A nanobody against RuvC from Wolbachia

The nanobody covered a mostly helical surface on the C-terminal part of RuvC, the crossover junction endodeoxyribonuclease of Wolbachia pipientis wMel, along with the tail that follows the last helix. All structures and binding outcomes here were computed, and none was measured.

Target: MVKIIGLDPGISKTGWAIISLNEKNNIEFLGGGTISTDGKLGTGERLHIIFEQLKKVISLYSPNEAAVEKIFVNKNPKSSLTLGYARGVVILALKITKLTMNEYDANYVKKSITGNGHADKDQIIFMVKQIVKNLSIKCHHVADALAVAICHAYTKGSCFVE

Starting nanobody: QVQLQESGGGTVQPGGSLKLSCSAAPETSVILLSMGWFRQAPGQEREFVAGIQLGGGKAYYADSVKGRFTISRDNAMNAVYLQMNSVKAEDTAVYYCAAKVVTIGGRIRLIKEYWGQGTQVTVSS

The two are predicted to dock like this:
């Protein structure tokens, strides 16, 4: 049994989801949520909140592996920079808790979930709900975190050697 | 369901090169996750040779072929290739293409494995 944490970094909301993958490659949802920071707080305090809360999540669920989407730097420098801050804190938390970070292209994540590398957010939520029964999620951040975790599970389960 | 077709097998001298191809014809209801090559010599168990993740292009090799064989992919053609260099007598085997897939939709999602018919590679002087 392998436990995977999927992560969707963001300074205002960081999504996380924990799944398990058994020997038959069945996926089970263990938990998910968001780490929110108040925009009125200074950047340092917001990043501190993300770091500490993520460590608590990792401590609670004890995942074996971590998965994050690869980023593209967009034309908006400020949004790229704040995404970079949040992502940097996530990388640090994973390193301190001794988890290897596995990165996946956004198109590959979408294709592994829906069969369409250009699927929209609603299609991702719909397909994630089909994969994980009795899941009550409406937050795109949790859905994105769960999608990359499932993508990693599929990639790991598709390996021909143990 | 996925149909796999190998090609490129034949006879090659020790130290020579040979390139195997495998094309996949998946139904629209499946997602190809990875493809790879296995081989089986007479009287031996089937053994892993090389595999590649189709989404990221990450390749894996058995120790016995590392540095001599290279697996590559063409996602547009749903194909993978095995470039066999510096071949040895012990590389003589039937080479099988394999694919791992997952189905789109449905209540239970399992990773399934499909196999080709095999192509003979013979290394002889």
């Amino acid at each position: 049994m392998v436990k995977i944490i999927g992560l969707d970094p963001g300074i205002s909301k960081t999504g996380w989801a924990i799944i398990s993958l058994n020997e038959k490659n069945n996926i089970e949802f263990l938990g998910g949520g968001t780490i929110s920071t108040d925009g009125k707080l200074g950047t340092g305090e917001r990043l501190h909140i993300i770091f500490e809360q993520l460590k608590k999540v990792i401590s609670l669920y004890s995942p074996n592996e971590a998965a994050v989407e690869k980023i593209f730097v967009n034309k908006n420098p400020k949004s790229s920079l704040t995404l970079g801050y949040a992502r940097g804190v996530v990388i640090l938390a994973l390193k301190i808790t001794k988890l290897t970070m596995n990165e996946y292209d956004a198109n590959y994540v979408k294709k592994s979930i829906t069969g369409n590398g250009h699927a929209d957010k609603d299609q991702i939520i719909f397909m994630v709900k089909q994969i994980v029964k009795n899941l009550s999620i409406k937050c795109h951040h949790v859905a994105d975190a769960l999608a990359v975790a499932i993508c990693h599970a599929y990639t790991k389960g598709s390996c021909f050697v143990e | 369901q996925v149909q796999l077709q190998e090609s490129g097998g034949g006879t090659v001298q020790p130290g020579g090169s040979l390139k195997l191809s495998c094309s996949a014809a998946p139904e629209t209801s499946v997602i190809l996750l990875s493809m790879g090559w296995f081989r089986q010599a007479p009287g031996q168990e089937r053994e892993f040779v090389a595999g590649i993740q189709l989404g990221g292009g990450k390749a894996y090799y058995a120790d016995s072929v590392k540095g001599r064989f290279t697996i590559s992919r063409d996602n547009a053609m749903n194909a993978v290739y095995l470039q066999m260099n510096s071949v040895k007598a012990e590389d003589t085997a039937v080479y099988y293409c394999a694919a791992k897939v997952v189905t789109i939709g449905g209540r239970i999602r399992l990773i399934k494995e499909y196999w080709g018919q095999g192509t003979q590679v013979t290394v002889s002087s």

Numbering is sequential along each chain and follows no antibody scheme. At the start, the binder's framework and CDR3 enclosed target Phe160 in the tail, while CDR1 and CDR3 met around target Tyr154. Each mutant was compared with the template, meaning the best design up to that point.

1. With Ile108Asn, the binder was expected to bind more tightly, and this mutant became the template. Neither side chain at this CDR3 position made steady contact with the target, so the contacts did not explain the gain.

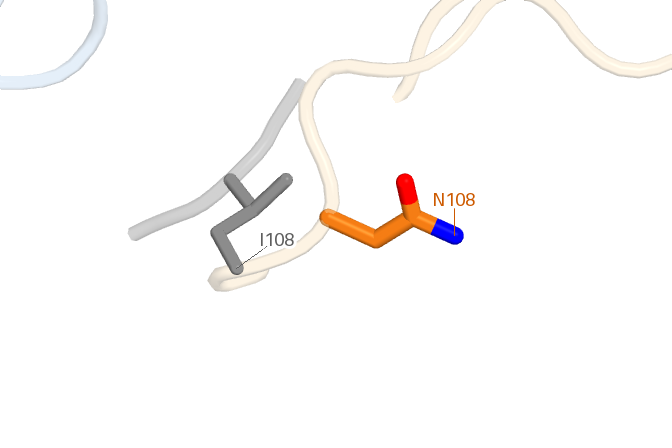
Ile108Asn is shown with the old side chain gray and the new one orange; target residues, blue in the close-ups, are too distant to appear here. Here and below, any dashes link polar atoms that lie close in one sampled model; the discussion ignores those that don't recur across predictions.

2. Ile31Phe with Gln53Lys left the predicted hold tighter, and both were carried forward. In CDR1, isoleucine had rested on target Ser112 and Gly115, whereas the broader ring lay across Tyr108, Lys111 and Ser112. In CDR2, packing on target Thr155 gave way to a hydrogen bond to its backbone. Either substitution could have contributed.

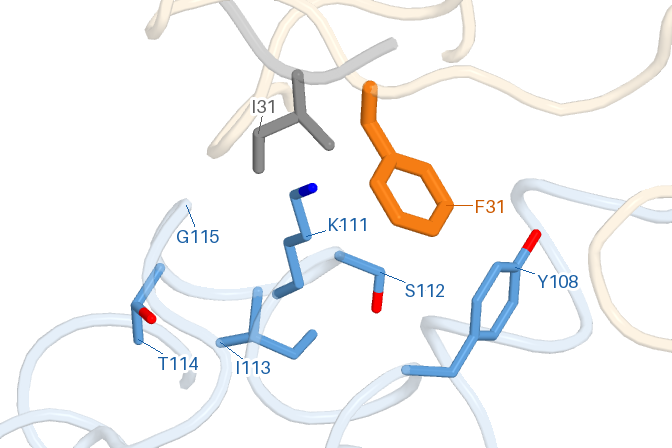
Ile31Phe is shown with target Tyr108, Lys111, Ser112 and Gly115.

3. The Phe31Thr and Tyr60Met mutant performed far worse than the template in the prediction. Threonine hydrogen-bonded to the backbone of target Lys111 but gave up Tyr108 and Ser112. Methionine in CDR2 kept target Val161, losing tyrosine's packing on Cys159 and its hydrogen bond to the Phe160 backbone. The blame could not be divided.

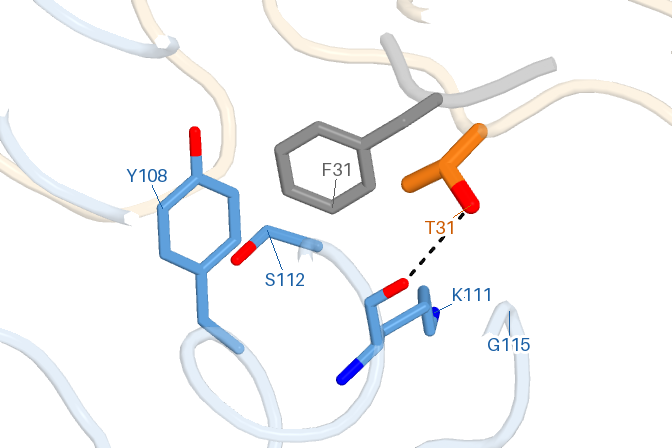
Phe31Thr is shown with target Tyr108, Lys111, Ser112 and Gly115.

4. For Ala98Met with Lys100Arg, the model predicted looser binding. Both CDR3 positions still touched target Phe160, and arginine kept the hydrogen bond to the Cys159 backbone. However, packing on target Ser158 went, as did the hydrogen bond from binder Tyr60. Two larger side chains may have crowded the tail.

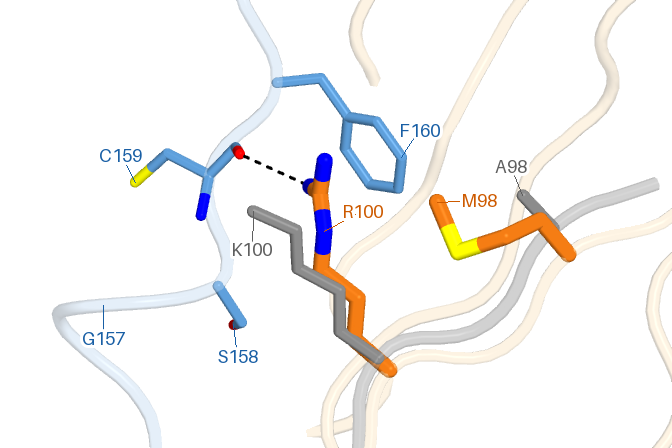
Lys100Arg and Ala98Met are shown with target Ser158, Cys159 and Phe160.

5. Computed binding strength for Arg107Phe was higher, making it the new template. The CDR3 arginine had hydrogen-bonded to the backbone of target Ile27 and touched Ile131, but sat near the like charge of Lys133. Phenylalanine instead packed on target Phe126, Met127 and Gln130, and binder Arg109 gained a hydrogen bond to the target's Ser112 backbone. Covering a largely nonpolar patch while shedding a repulsion probably helped.

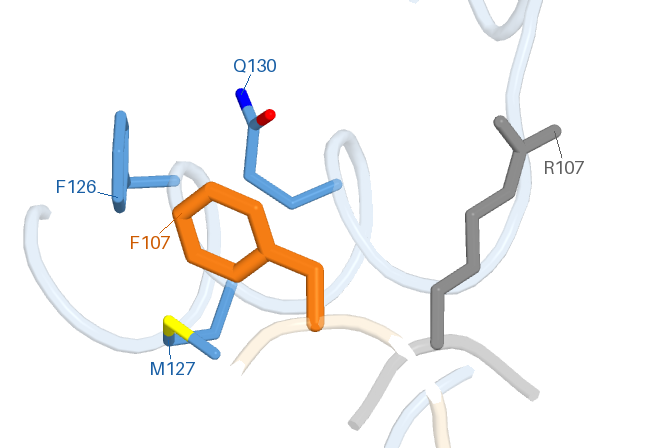
Arg107Phe is shown with target Phe126, Met127 and Gln130, the old binder overlaid on the new pose.

6. With Lys100Leu and Phe107Gln, the binder was expected to bind far less tightly. Leucine packed along target residues 158 to 160 but could not hydrogen-bond to Cys159. Gln107 left the Phe126 patch for a main-chain hydrogen bond with target Ile27, and binder Arg109 lost both its bonds to the target backbone. Either substitution might have been responsible.

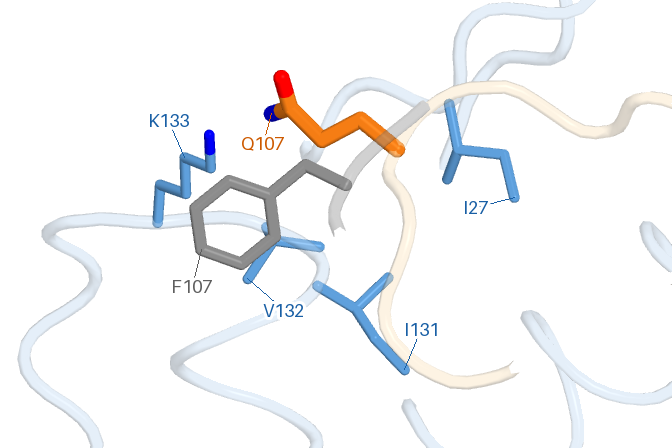
Phe107Gln is shown with target Ile27, Ile131, Val132 and Lys133, the old binder overlaid on the new pose.

7. Phe107Leu alone left the template the better predicted binder. Leucine only grazed target Gln130 and missed Phe126 and Met127. Hydrophobicity was apparently not enough without the reach and flat face of the ring.

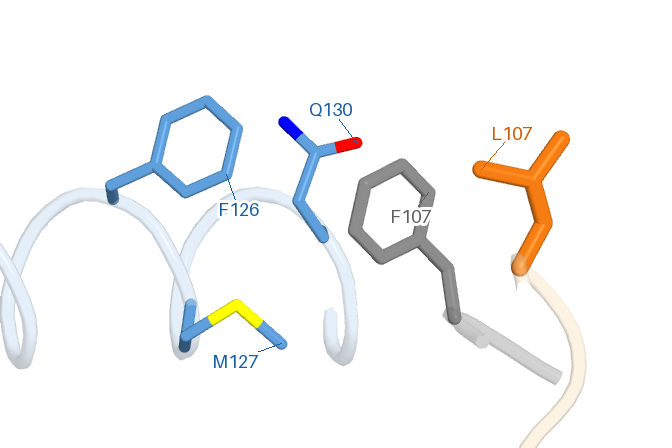
Phe107Leu is shown with target Phe126, Met127 and Gln130.

8. Val102Trp made the modelled hold much looser. Like valine, the CDR3 tryptophan packed on target Tyr154, but binder Leu33 lost that residue and binder Phe107 lost target Phe126 and Met127. The bulky indole seemed to fit only at the expense of other contacts.

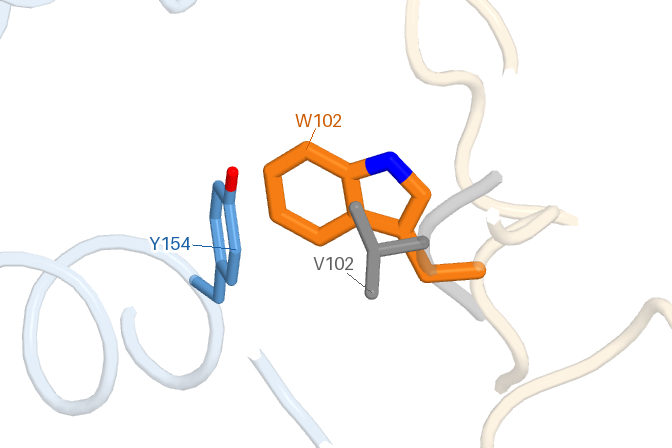
Val102Trp is shown with target Tyr154.

9. The Phe31Glu mutant was predicted to perform far worse. The model could not place it reliably, so there were no new contacts to read. A carboxylate was presumably a poor replacement for a ring lying against target Tyr108, even with Lys111 nearby.

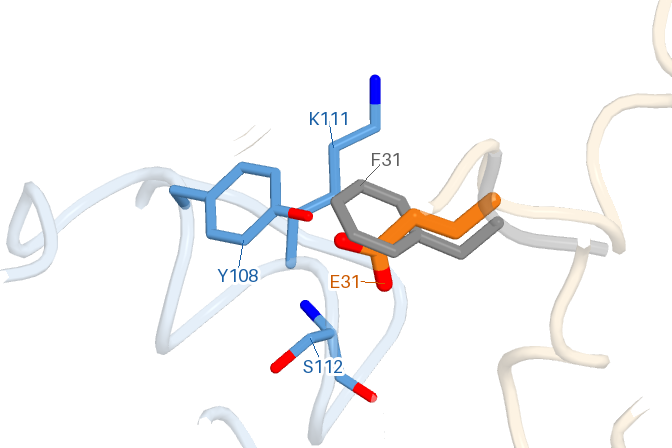
Phe31Glu is overlaid on the template's pose beside target Tyr108, Lys111 and Ser112.

10. For Leu33Tyr, the prediction was much looser binding. This CDR1 leucine had nestled against target Tyr154 and Ser158, and with tyrosine no dependable pose emerged. The space may have been too small for the longer, rigid side chain.

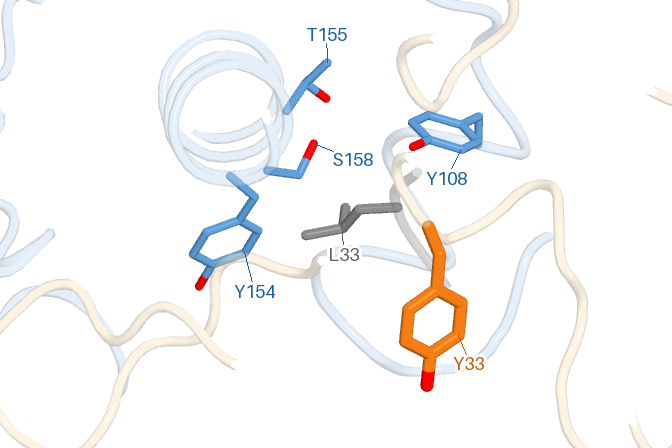
Leu33Tyr is overlaid on the template's pose beside target Tyr108, Tyr154, Thr155 and Ser158.

11. Computed binding strength for Phe31Leu was far lower. Leucine touched the same three target residues as the ring, but the binder shifted: its Leu33 and Val102 came off target Tyr154, and its Phe107 off Phe126. The ring may therefore have helped to seat the whole nanobody.

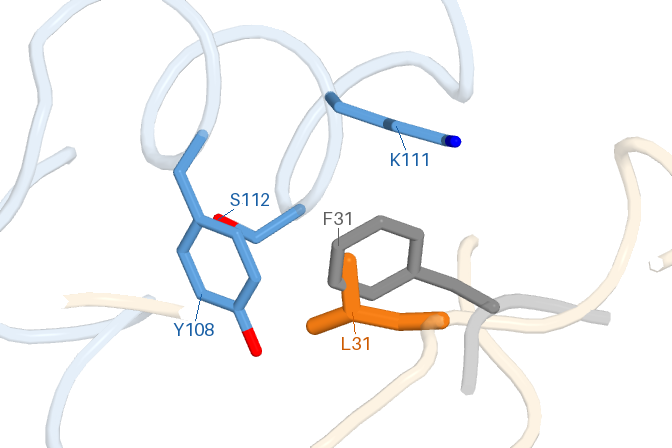
Phe31Leu is shown with target Tyr108, Lys111 and Ser112.

12. With Arg109Leu, the binder was expected to bind far less tightly. The CDR3 arginine had hydrogen-bonded to the backbone of target Ser112 and Ile113 while packing on Ile131 and Tyr154. The mutant had no trustworthy pose, plausibly because leucine lacks both the length and the hydrogen-bond donors.

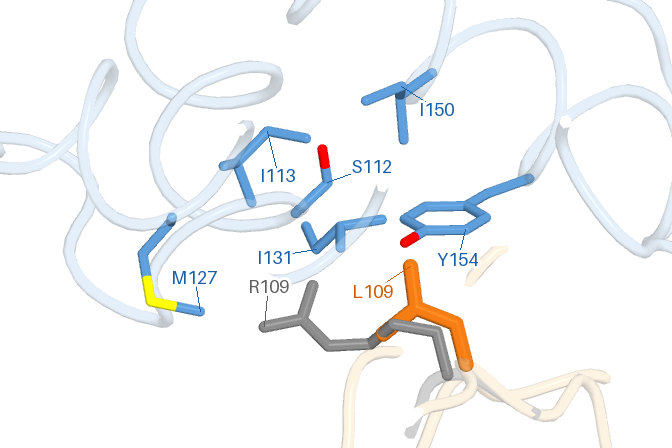
Arg109Leu is overlaid on the template's pose beside target Ser112, Ile113, Ile131 and Tyr154.

13. Leu54Phe roughly matched the template as a predicted binder and was not kept. Both side chains at this CDR2 position merely brushed target Tyr108, so the ring apparently found little to add.

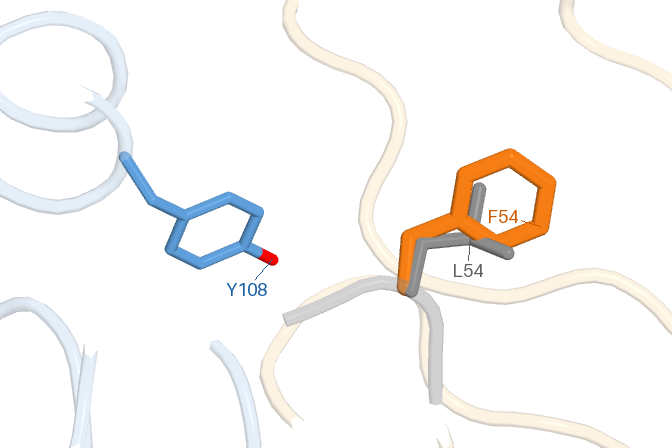
Leu54Phe is shown with target Tyr108.

14. Ile104Val with Arg109Val left the modelled hold far looser. In CDR3, Val104 packed on target Thr114, where isoleucine had only skimmed nearby residues, but Val109 made no lasting contact. The pose moved, and binder Tyr60 lost target Phe160 and Val161. Given the previous change at 109, losing arginine was the likelier cause.

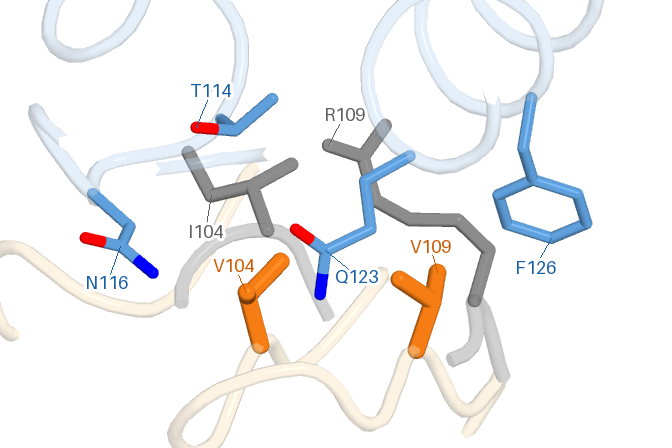
Arg109Val and Ile104Val are shown with target Thr114, Asn116, Gln123 and Phe126, the old binder overlaid on the new pose.

15. The Ile111Val mutant performed far worse in the prediction. The CDR3 isoleucine had packed on target Tyr154, whereas valine, one carbon smaller, just grazed Gly157. That suggested a close fit around the tyrosine, although the penalty was large for so small a change.

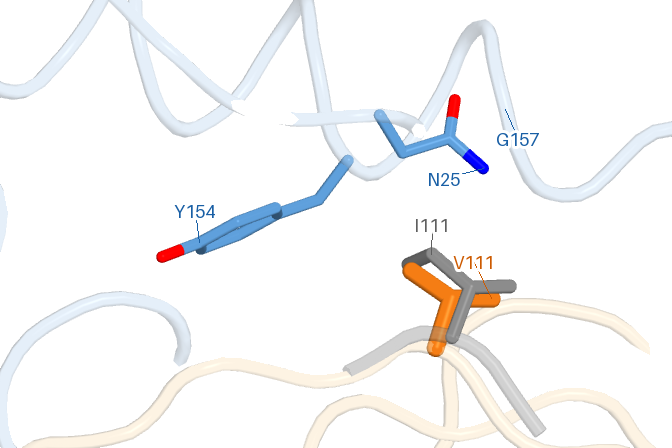
Ile111Val is shown with target Asn25, Tyr154 and Gly157.

16. For Lys100Gln, the model predicted much looser binding. Glutamine kept the hydrogen bond to target Cys159 and the contact with Phe160 but lost Ser158, and binder Tyr60 lost its hydrogen bond to the tail. Of the residues tried at 100, only lysine both packed on Ser158 and bonded to Cys159, which may explain its advantage.

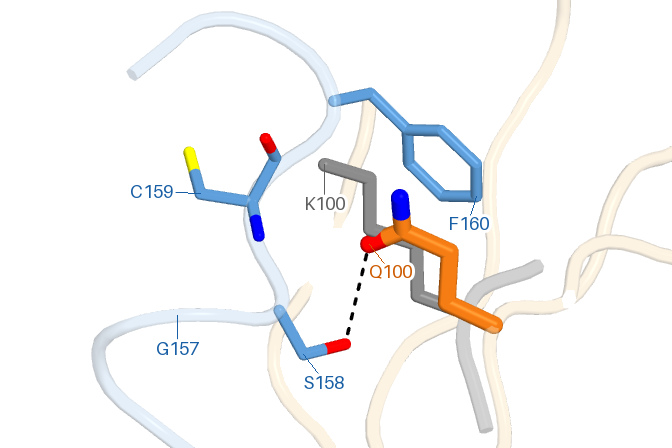
Lys100Gln is shown with target Ser158, Cys159 and Phe160.

17. Computed binding strength for Phe31Gln with Arg109Trp was far lower, and no pose could be assigned with confidence. The pair removed both the ring on target Tyr108 and the arginine that bonded to the Ser112 and Ile113 backbone, so their effects could not be separated.

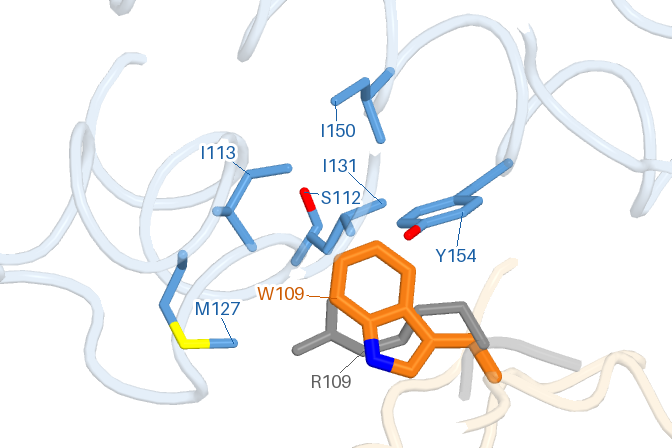
Arg109Trp is overlaid on the template's pose beside target Ser112, Ile113, Ile131 and Tyr154.

18. With Ser34Gln and Gly55Phe, the binder was expected to bind far less tightly. Glutamine in CDR1 kept serine's hydrogen bond to the target's Ser158 backbone but not its packing. Phenylalanine in CDR2 packed on target Tyr104, Asp105 and Tyr108, where glycine had made only glancing contacts. Yet the pose shifted and binder Leu33 lost target Tyr154 and Ser158, so the added bulk may have displaced the nanobody.

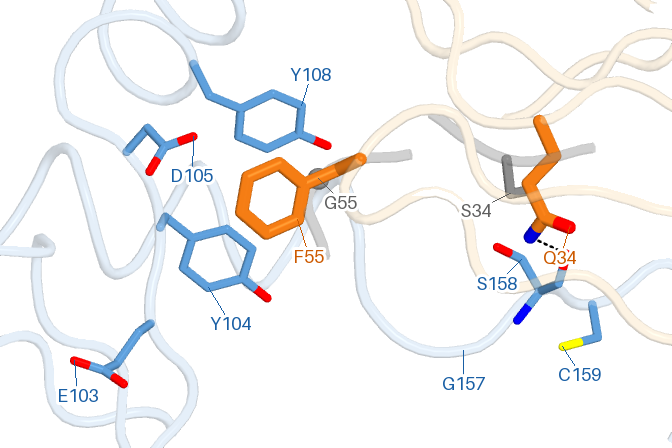
Gly55Phe and Ser34Gln are shown with target Tyr104, Asp105, Tyr108 and Ser158.

The best design was mutant 5, carrying Ile31Phe, Gln53Lys, Arg107Phe and Ile108Asn. It was predicted to bind far better than the starting nanobody, with moderate confidence in the modelled interface.

Final nanobody: QVQLQESGGGTVQPGGSLKLSCSAAPETSVFLLSMGWFRQAPGQEREFVAGIKLGGGKAYYADSVKGRFTISRDNAMNAVYLQMNSVKAEDTAVYYCAAKVVTIGGFNRLIKEYWGQGTQVTVSS

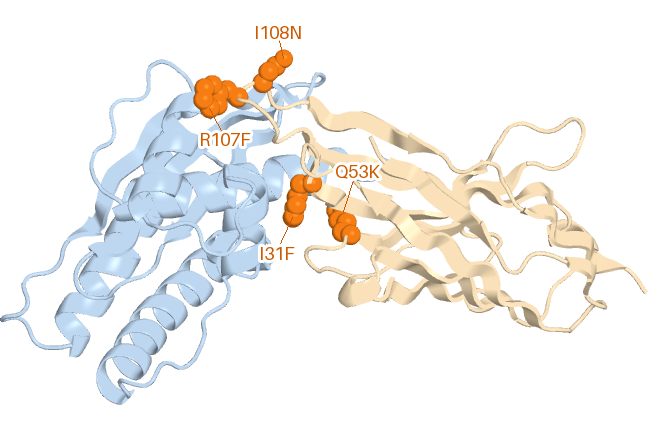
The final complex is shown with the target pale blue, the binder pale orange and the side chains that differ from the start as orange spheres.

For this target, the predictions favored two binder phenylalanines: one at 31, on target Tyr108, Lys111 and Ser112, and one at 107, on Phe126, Met127 and Gln130. They also favored long, basic side chains that could pack and hydrogen-bond to the target backbone at once, namely Arg109 at target Ser112 and Ile113, and Lys100 at Cys159. Around target Tyr154 they preferred closely fitted aliphatic residues, the binder's Leu33, Val102 and Ile111. The tail was held by binder Ser34, Phe38, Phe48, Lys53, Tyr60 and Ala98, though none of these was tested alone.

The changes to avoid, by the same predictions, were replacing either favored ring, even with leucine, giving up Arg109 or Lys100, putting aromatic bulk at 33 or 102, and shortening 111. New contacts brought no predicted gain when they came at the cost of the packing around target Tyr154.